# Fitting a nanobody to the helices of an SprT-like protein

A helical surface that mixes oily and polar groups poses a chemical problem: a binder must cover the hydrocarbon without leaving polar atoms buried and short of hydrogen-bond partners. The site here, on an SprT-like family protein from Nitrososphaerota, has that mixture, with an acidic tail alongside.

The target, possibly one domain of the full protein: MKRELNDIFKAYIVQLIIDKKTEKAIESLSQFYEIRPPDIVVGTIKGKRRTVYAVYVHRESRIYCINSEIFYNPFIIMHEFYHHLRTTAGVHKGSEKHANMYARDFIDAYKTIINVGQKHEDA

The starting nanobody: QLQLVESGGGLVQAGGSMRLSCAASRNTDILTVGWHRQAPGKQRELVAKILFTRPNYADSVKGRFTISRDNTKNTVYLQMNSLKVEDTAVYYCAAGEVGRRYSYWGQGTQVTVSS

In silico complex, binder last:
Amino acid sequence: MKRELNDIFKAYIVQLIIDKKTEKAIESLSQFYEIRPPDIVVGTIKGKRRTVYAVYVHRESRIYCINSEIFYNPFIIMHEFYHHLRTTAGVHKGSEKHANMYARDFIDAYKTIINVGQKHEDA
Amino acid sequence: QLQLVESGGGLVQAGGSMRLSCAASRNTDILTVGWHRQAPGKQRELVAKILFTRPNYADSVKGRFTISRDNTKNTVYLQMNSLKVEDTAVYYCAAGEVGRRYSYWGQGTQVTVSS
Repeated sequence: MKRELNDIFKAYIVQLIIDKKTEKAIESLSQFYEIRPPDIVVGTIKGKRRTVYAVYVHRESRIYCINSEIFYNPFIIMHEFYHHLRTTAGVHKGSEKHANMYARDFIDAYKTIINVGQKHEDA
Repeated sequence: QLQLVESGGGLVQAGGSMRLSCAASRNTDILTVGWHRQAPGKQRELVAKILFTRPNYADSVKGRFTISRDNTKNTVYLQMNSLKVEDTAVYYCAAGEVGRRYSYWGQGTQVTVSS
């Protein structure tokens, strides 16, 4: 089955985060879903263990990242965005498993699209 | 429908520089945009392409040409430095989905490099 236009969009989002444009990535993805974008900040999370890299806080509509490395990590950002999506857009499942699947789908789309783009001279 | 309009071509002395622009009628952020050229008596060849912010170049122009994208202006640029007489060609801007043939073409702009 050939890749759909949605895979190209997923790859675009991942590239924005790699290019240190995480806020634009979040805004663009939120516009696609027609939802308000969450806030995203670097900061410590009260009451969380040091091994927690990021968390979505629904009451604040905000993603906390412990440092800038996490802030620009596409997998982690997509994982936390999924939690925002499921609480804001309705019908999404709420497990950590589903958040990881969502994030992996974006990373896999990126790898595929970049590989195709590098190999084509003229089609 | 997507329309592409090239500008910036003309006459330049060998060793000189020139910047081509490709203005798009709508957003091309998720498309591959490429510059192609056709010299008299030769087949059209890809010079440079850009997918998102990732460029790719023909070997003959690596280190001399730079492709870039300004998404706020729906415009893709080709900066051409250290120009050679063999760079003389009509330069075309084209756009299409990654992995597919280019579906949209500009009408071209002439670049002439004199010795």

All structures and binding outcomes here come from computed models of the interface, and none is measured. Residues are numbered sequentially along each chain, without an antibody numbering scheme.

The nanobody meets the target with its binding loops, CDR1, CDR2 and CDR3. Each trial edits the current lead, meaning the best nanobody so far, and is judged against it. The starting design is the first lead.

## CDR2 and the target's helices

Trial 1 makes the edit Phe52Ile in CDR2, which is predicted to impair binding severely. In the current lead, the phenyl ring lies against target Ile8, Ala11, Tyr12 and Gln15 on one helix and Ile113 and Ile114 on another. The variant cannot be placed reliably on the target, so its contacts are unknown. Isoleucine is also hydrophobic, which suggests that bridging these helices depends on the ring's size and flat shape.

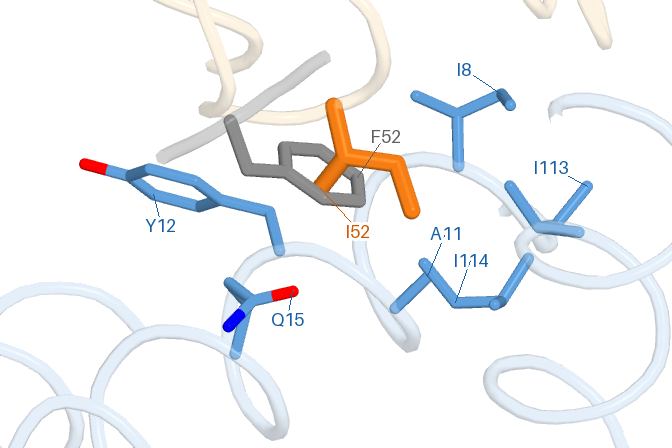
Phe52Ile, with the old side chain in gray, the new one in orange, and target Ile8, Ala11, Tyr12, Gln15, Ile113 and Ile114 in blue. Each close-up shows one of several predicted models, with close polar atoms joined by dashes; only those that persist from model to model count as bonds in the text.

Trial 2 combines Phe52Val with Thr53Tyr, and predicted binding is greatly impaired. The edits remove the bridging ring and put a bulky side chain where threonine hydrogen bonds to target Asp19. No trustworthy complex emerges. Losing the ring could be enough, given trial 1, so the tyrosine's own effect is unknown.

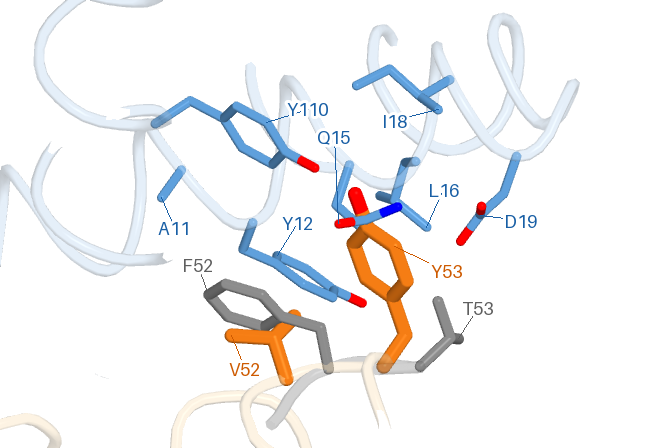
Phe52Val and Thr53Tyr, overlaid on the earlier design's pose near target Ala11, Tyr12, Gln15 and Asp19.

In trial 3, Arg54Lys in CDR2 and Arg100Ser in CDR3 are together predicted to impair binding. Binder Arg54 rests against target Gln15 and Ile114 and hydrogen bonds to target Tyr110, while binder Arg100 has no consistent partner. Lysine keeps the charge but lacks arginine's broad, flat hydrogen-bonding tip. That makes position 54 the likelier cause, although the edits are not separated and the variant's placement is uncertain.

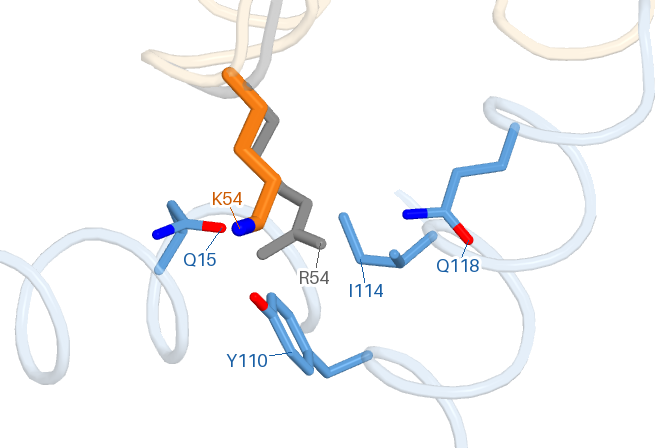
Arg54Lys beside target Gln15, Tyr110, Ile114 and Gln118.

Leu51Phe, the CDR2 edit of trial 4, is predicted to impair binding sharply. The leucine only grazes target Ile113, Ile114 and Gly117, and with phenylalanine the model finds no dependable arrangement. A light contact need not mean spare room: the larger, rigid ring may crowd the helix or distort its own loop.

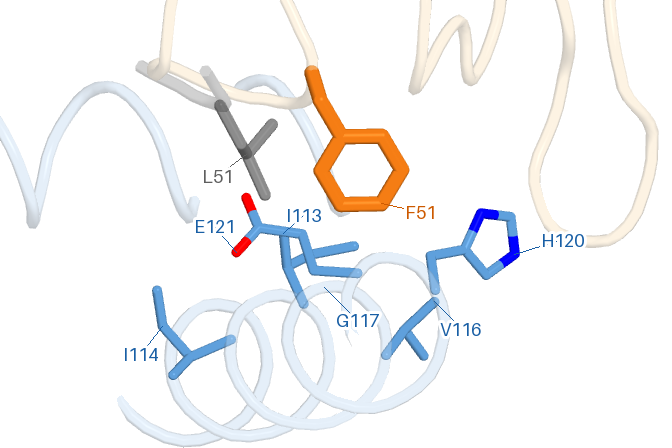
Leu51Phe with nearby target residues, including Ile113, Ile114 and Gly117.

## CDR3, between the helices and the tail

Trial 5 introduces Val98Leu, and the prediction is a large impairment of binding. The valine sits against target Ile8, Ile113 and Val116, a hydrophobic patch that should suit leucine chemically. Yet the variant has no convincing bound position. The likely difficulty is shape, since leucine reaches farther and branches farther from the backbone.

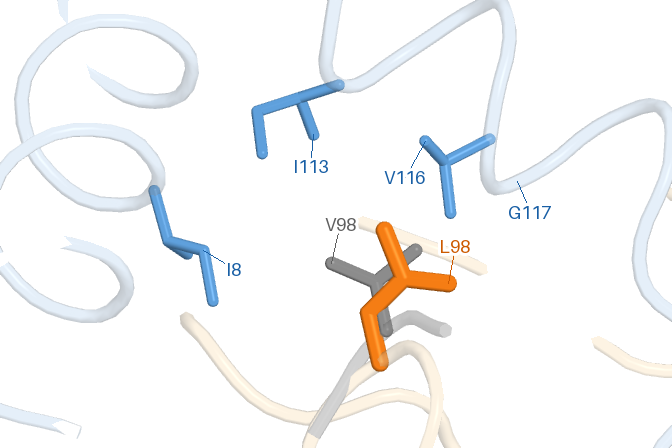
Val98Leu facing target Ile8, Ile113, Val116 and Gly117.

Trial 6 reverses a charge with Arg101Asp, leaving predicted binding about the same. Arginine touches target Ala123, whereas aspartate hydrogen bonds to target His120. Elsewhere, binder Leu46 comes against target Asp122, binder Tyr102 hydrogen bonds to that same residue, and the backbone of binder Arg100 bonds to target His120. The tail seems to allow alternative contacts with no net benefit, and the edit is not kept.

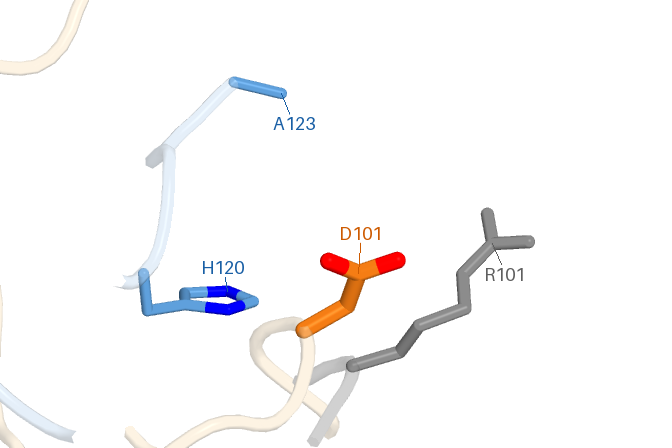
Arg101Asp alongside target His120 and Ala123.

## CDR1 and its neighbours on the target

In trial 7, Ile30Leu is predicted to improve binding. Isoleucine touches only target Tyr12, while leucine keeps that contact and also reaches target Ile8 and Phe9. The side chains have the same atoms, so moving the branch apparently lets the same amount of hydrocarbon cover more of the helix. This variant becomes the current lead.

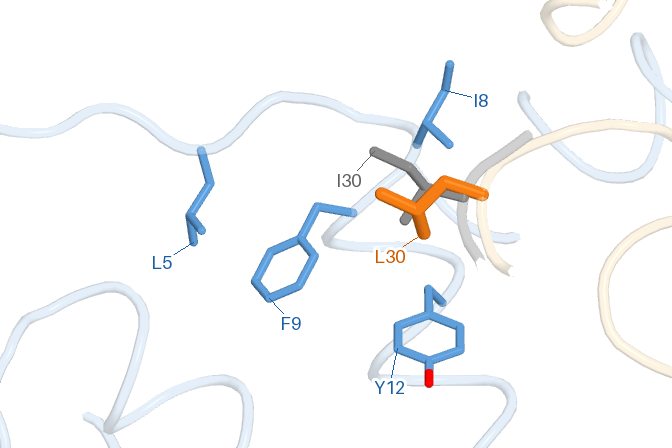
Ile30Leu next to target Leu5, Ile8, Phe9 and Tyr12.

Trial 8 makes the edit Thr32Ile, and modelled binding improves. Threonine has no regular contact with the target, but isoleucine settles against target Gly117 and His120, where the helix gives way to the tail. Glycine's lack of a side chain leaves a surface that a larger nonpolar group can plausibly cover. Although binder Val98 loses touch with target Ile8, the edit joins Ile30Leu in the current lead.

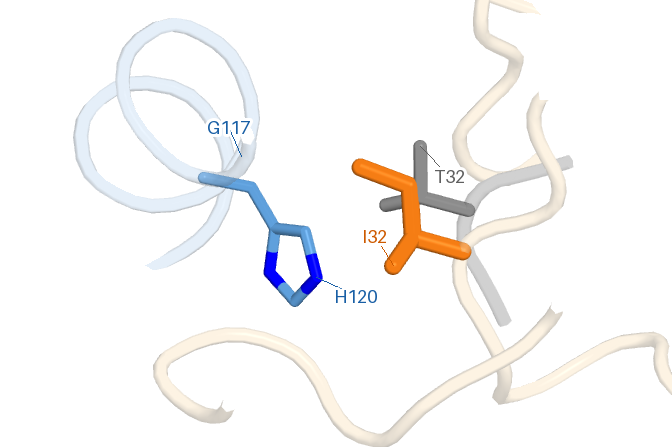
Thr32Ile beside target Gly117 and His120.

## CDR2 and CDR3 across the site

Trial 9, Arg100Glu in CDR3, is predicted to leave binding essentially unchanged. In the current lead, this position hydrogen bonds to target His120 through its backbone, and glutamate does likewise. That probably explains why reversing the side chain's charge matters so little. Binder Val98 regains its contact with target Ile8, but the edit is not carried forward.

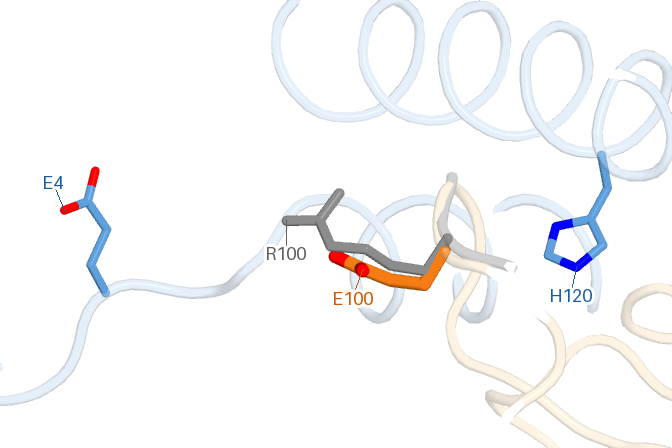
Arg100Glu with target Glu4 and His120.

Trial 10 pairs Phe52His with Thr53Ala in CDR2 and is predicted to impair binding heavily. Histidine offers a smaller, more polar ring to the surface around target Ala11, Tyr12, Ile113 and Ile114. Alanine lacks the hydroxyl that can bond to target Asp19. Either change could be costly, and the variant yields no reliable structure to help distinguish them.

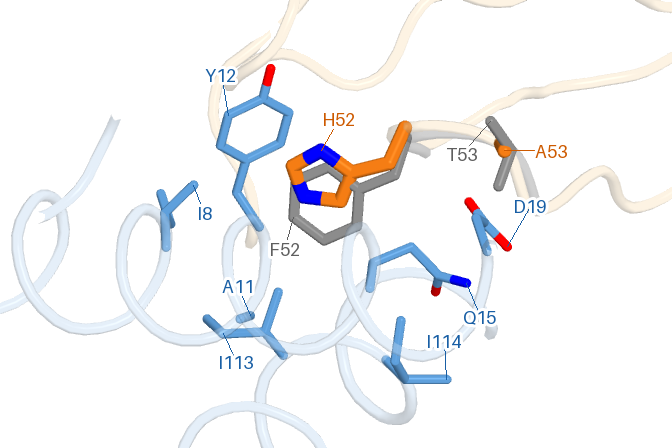
Phe52His and Thr53Ala, superimposed on the earlier design's pose among target residues including Tyr12, Gln15, Asp19 and Ile114.

With Phe52Tyr alone, trial 11 is predicted to impair binding. Tyrosine retains the ring's contacts and adds a hydrogen bond to the backbone of target Ile8. Binder Leu30, Val98 and Arg101 also pick up contacts with target Phe9, Ile8 and Ala123, respectively, but binder Arg54 loses its hydrogen bond to target Tyr110. That loss, or the cost of burying a hydroxyl, may outweigh the additions. A longer list of contacts does not guarantee a better design.

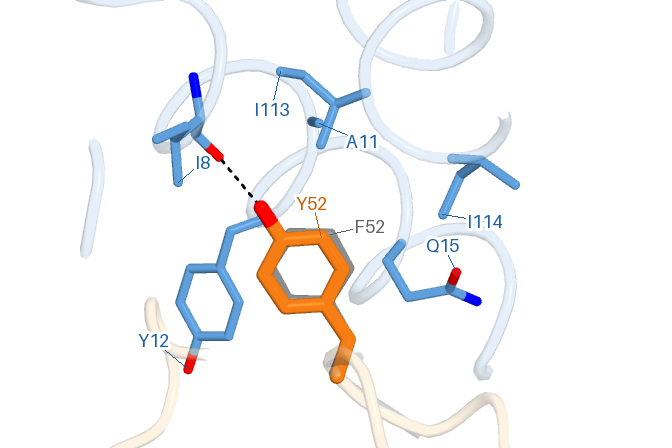
Phe52Tyr amid target Ile8, Ala11, Tyr12, Gln15, Ile113 and Ile114.

Trial 12 brings together Thr53Ser in CDR2 and Glu97Arg in CDR3, a combination predicted to improve binding. Serine preserves the hydrogen bond to target Asp19, and arginine, like the glutamate it replaces, only brushes target His120. Binder Leu30 gains contact with target Phe9, while binder Leu51 loses contact with target Ile114.

These contacts do not clearly explain the gain. Dropping a methyl group may relax CDR2, or a positive charge may suit the acidic tail, but neither edit can be credited alone. Both pass into the current lead.

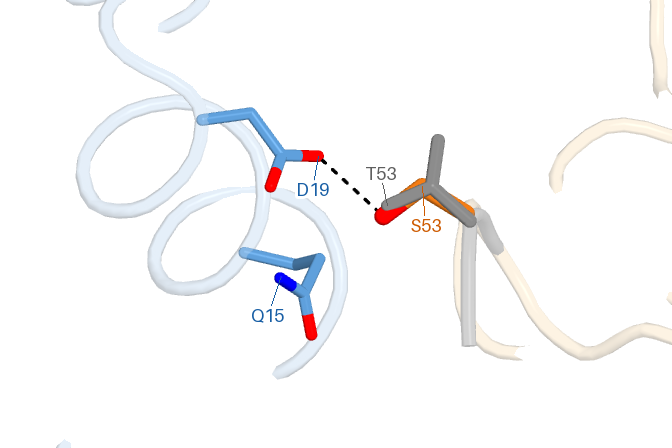
Thr53Ser near target Gln15 and Asp19.

## Around the junction of helix and tail

Arg100Lys in trial 13 makes no appreciable difference to predicted binding. Lysine maintains the backbone hydrogen bond from CDR3 to target His120. Keeping the positive charge thus has much the same result as reversing it, which fits a side chain with little role at the interface. The current lead retains arginine.

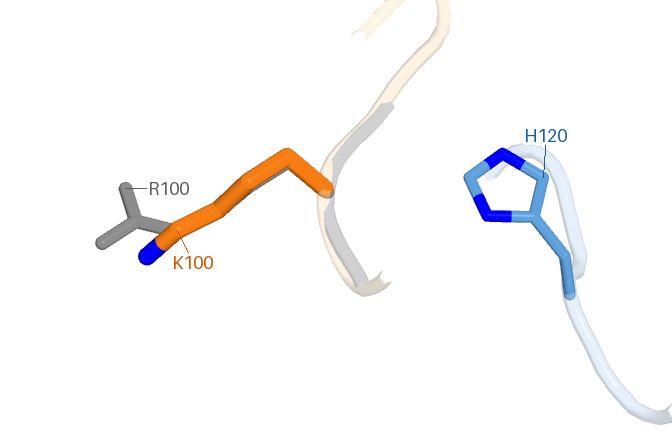
Arg100Lys next to target His120.

Trial 14 makes Lys49Glu in CDR2 and Gly99Pro in CDR3, which are predicted to impair binding drastically. Binder Lys49 hydrogen bonds to the backbone of target Gly117, Gln118 and His120, and the backbone of binder Gly99 also bonds to that histidine.

Lysine suits the carbonyl oxygens exposed at a helix end, whereas charged glutamate cannot donate hydrogen bonds to them. Proline removes a backbone NH and restricts the loop's shape. Either or both could explain why the variant has no well-defined placement.

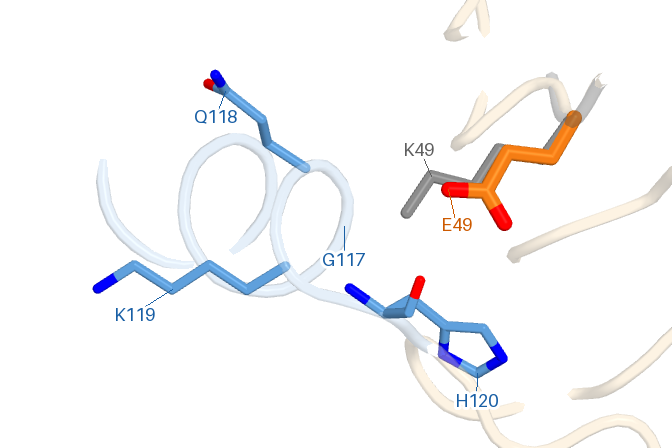
Lys49Glu, laid over the earlier design's pose beside target Gly117, Gln118, Lys119 and His120.

In trial 15, the CDR3 edit Val98Trp is predicted to impair binding by a wide margin. Valine touches target Ile8 and Val116 in the current lead. Tryptophan lies against target Ile8 and Ile113 and hydrogen bonds to the latter's backbone. However, binder Ile32 parts from target His120, and binder Lys49 loses its bonds to the backbone of target Gly117 and His120. The large ring appears to disturb the neighbouring interface, and together with the leucine result it suggests that room here is limited.

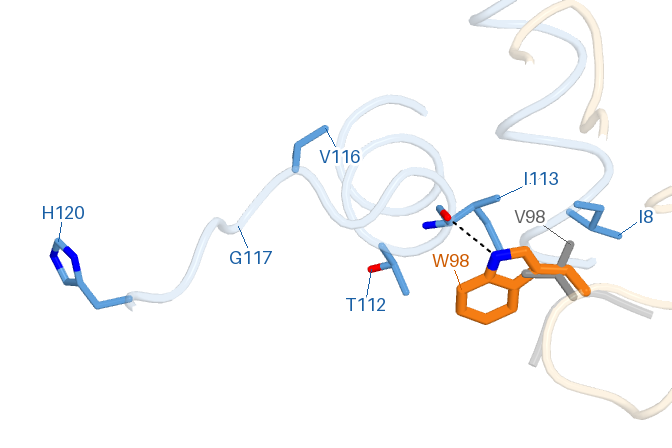
Val98Trp with target Ile8, Thr112, Ile113, Val116, Gly117 and His120.

Trial 16 places Arg101Ile in CDR3, and computed binding is strongly impaired. Arginine lies against target Ala123, while the isoleucine variant gives no credible complex. That contact alone does not explain the result, because aspartate gave it up harmlessly in an earlier lead. The position may need a polar residue beside the charged tail, or may tolerate branching near the backbone poorly.

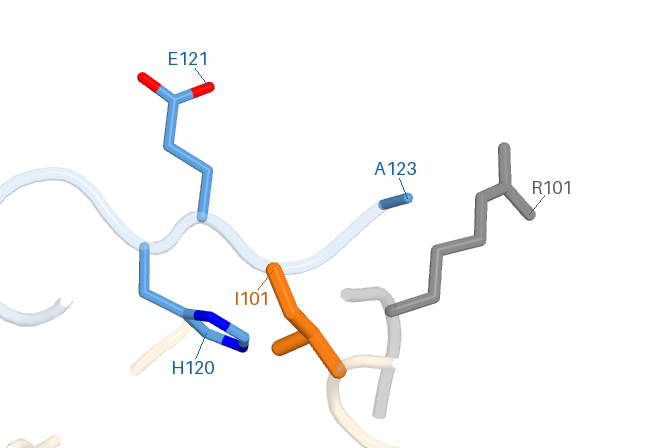
Arg101Ile, overlaid on the earlier design's pose near target His120, Glu121 and Ala123.

For trial 17 the edit is Arg100Thr, and predicted binding stays roughly level. The backbone hydrogen bond to target His120 survives again, consistent with the main chain doing the work here. Binder Leu30 loses its contact with target Phe9 at no evident cost. The edit is not adopted.

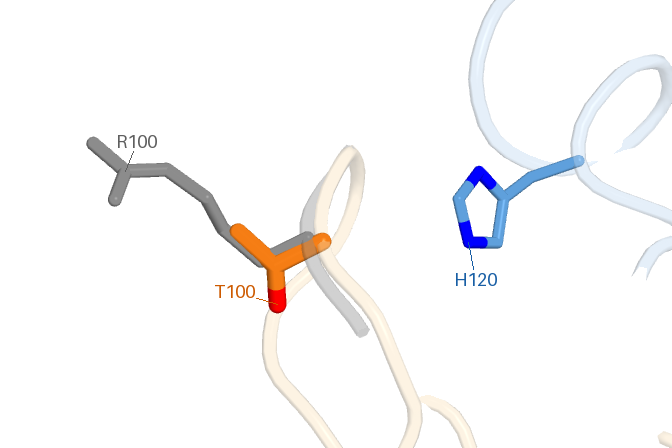
Arg100Thr beside target His120.

Trial 18, Asn56Thr in CDR2, is predicted to have little effect on binding. Asparagine makes only a glancing contact with target Gln118, and threonine has no persistent partner. The position seems peripheral, so the current lead stands.

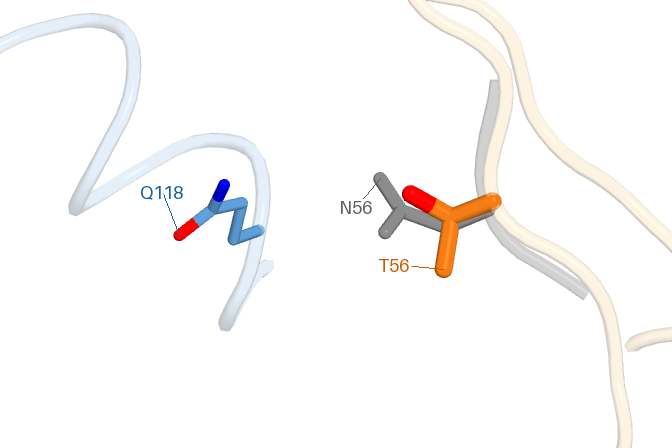
Asn56Thr with target Gln118.

## The whole interface

The best design overall is the lead from trial 12, carrying Ile30Leu, Thr32Ile, Thr53Ser and Glu97Arg. Together these edits are predicted to improve binding greatly over the start, and the interface is modelled with confidence.

Its sequence: QLQLVESGGGLVQAGGSMRLSCAASRNTDLLIVGWHRQAPGKQRELVAKILFSRPNYADSVKGRFTISRDNTKNTVYLQMNSLKVEDTAVYYCAAGRVGRRYSYWGQGTQVTVSS

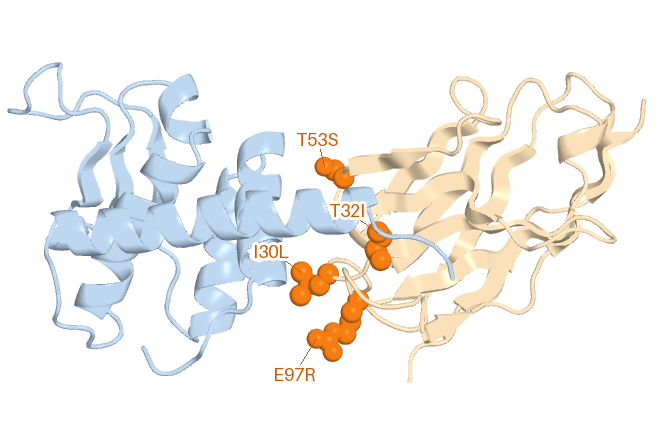
The whole final complex, with the target in pale blue, the binder in pale orange and the side chains that differ from the start as orange spheres.

On the target's helices, the predictions favor closely fitted hydrophobic side chains. Binder position 52 calls for phenylalanine to span the helices, and position 98 for a compact valine against target Ile8 and Val116. Leucine at binder position 30 covers target Phe9 and Tyr12, while isoleucine at 32 covers target Gly117 and His120.

Around this core, they favor specific polar partners: binder Lys49 for the backbone at the helix end, a small hydroxyl-bearing residue at 53 for target Asp19, and probably arginine at 54 for target Tyr110. Binder Ser53 and Arg97 are supported only as a pair. The tail is held by the backbone of binder Gly99 and Arg100 at target His120, and by binder His36, Tyr102 and Trp105 at target Asp122. There is some freedom on the binder, since position 100 accepts glutamate, lysine or threonine, 56 accepts threonine, and 101 accepts aspartate.

The predictions argue against replacing binder Phe52, even with tyrosine, against adding bulk at 51 or 98, against isoleucine at 101, and against combining glutamate at 49 with proline at 99. They favor modest extensions of hydrophobic contact from CDR1 that leave the central ring and the hydrogen bonds at the helix end in place.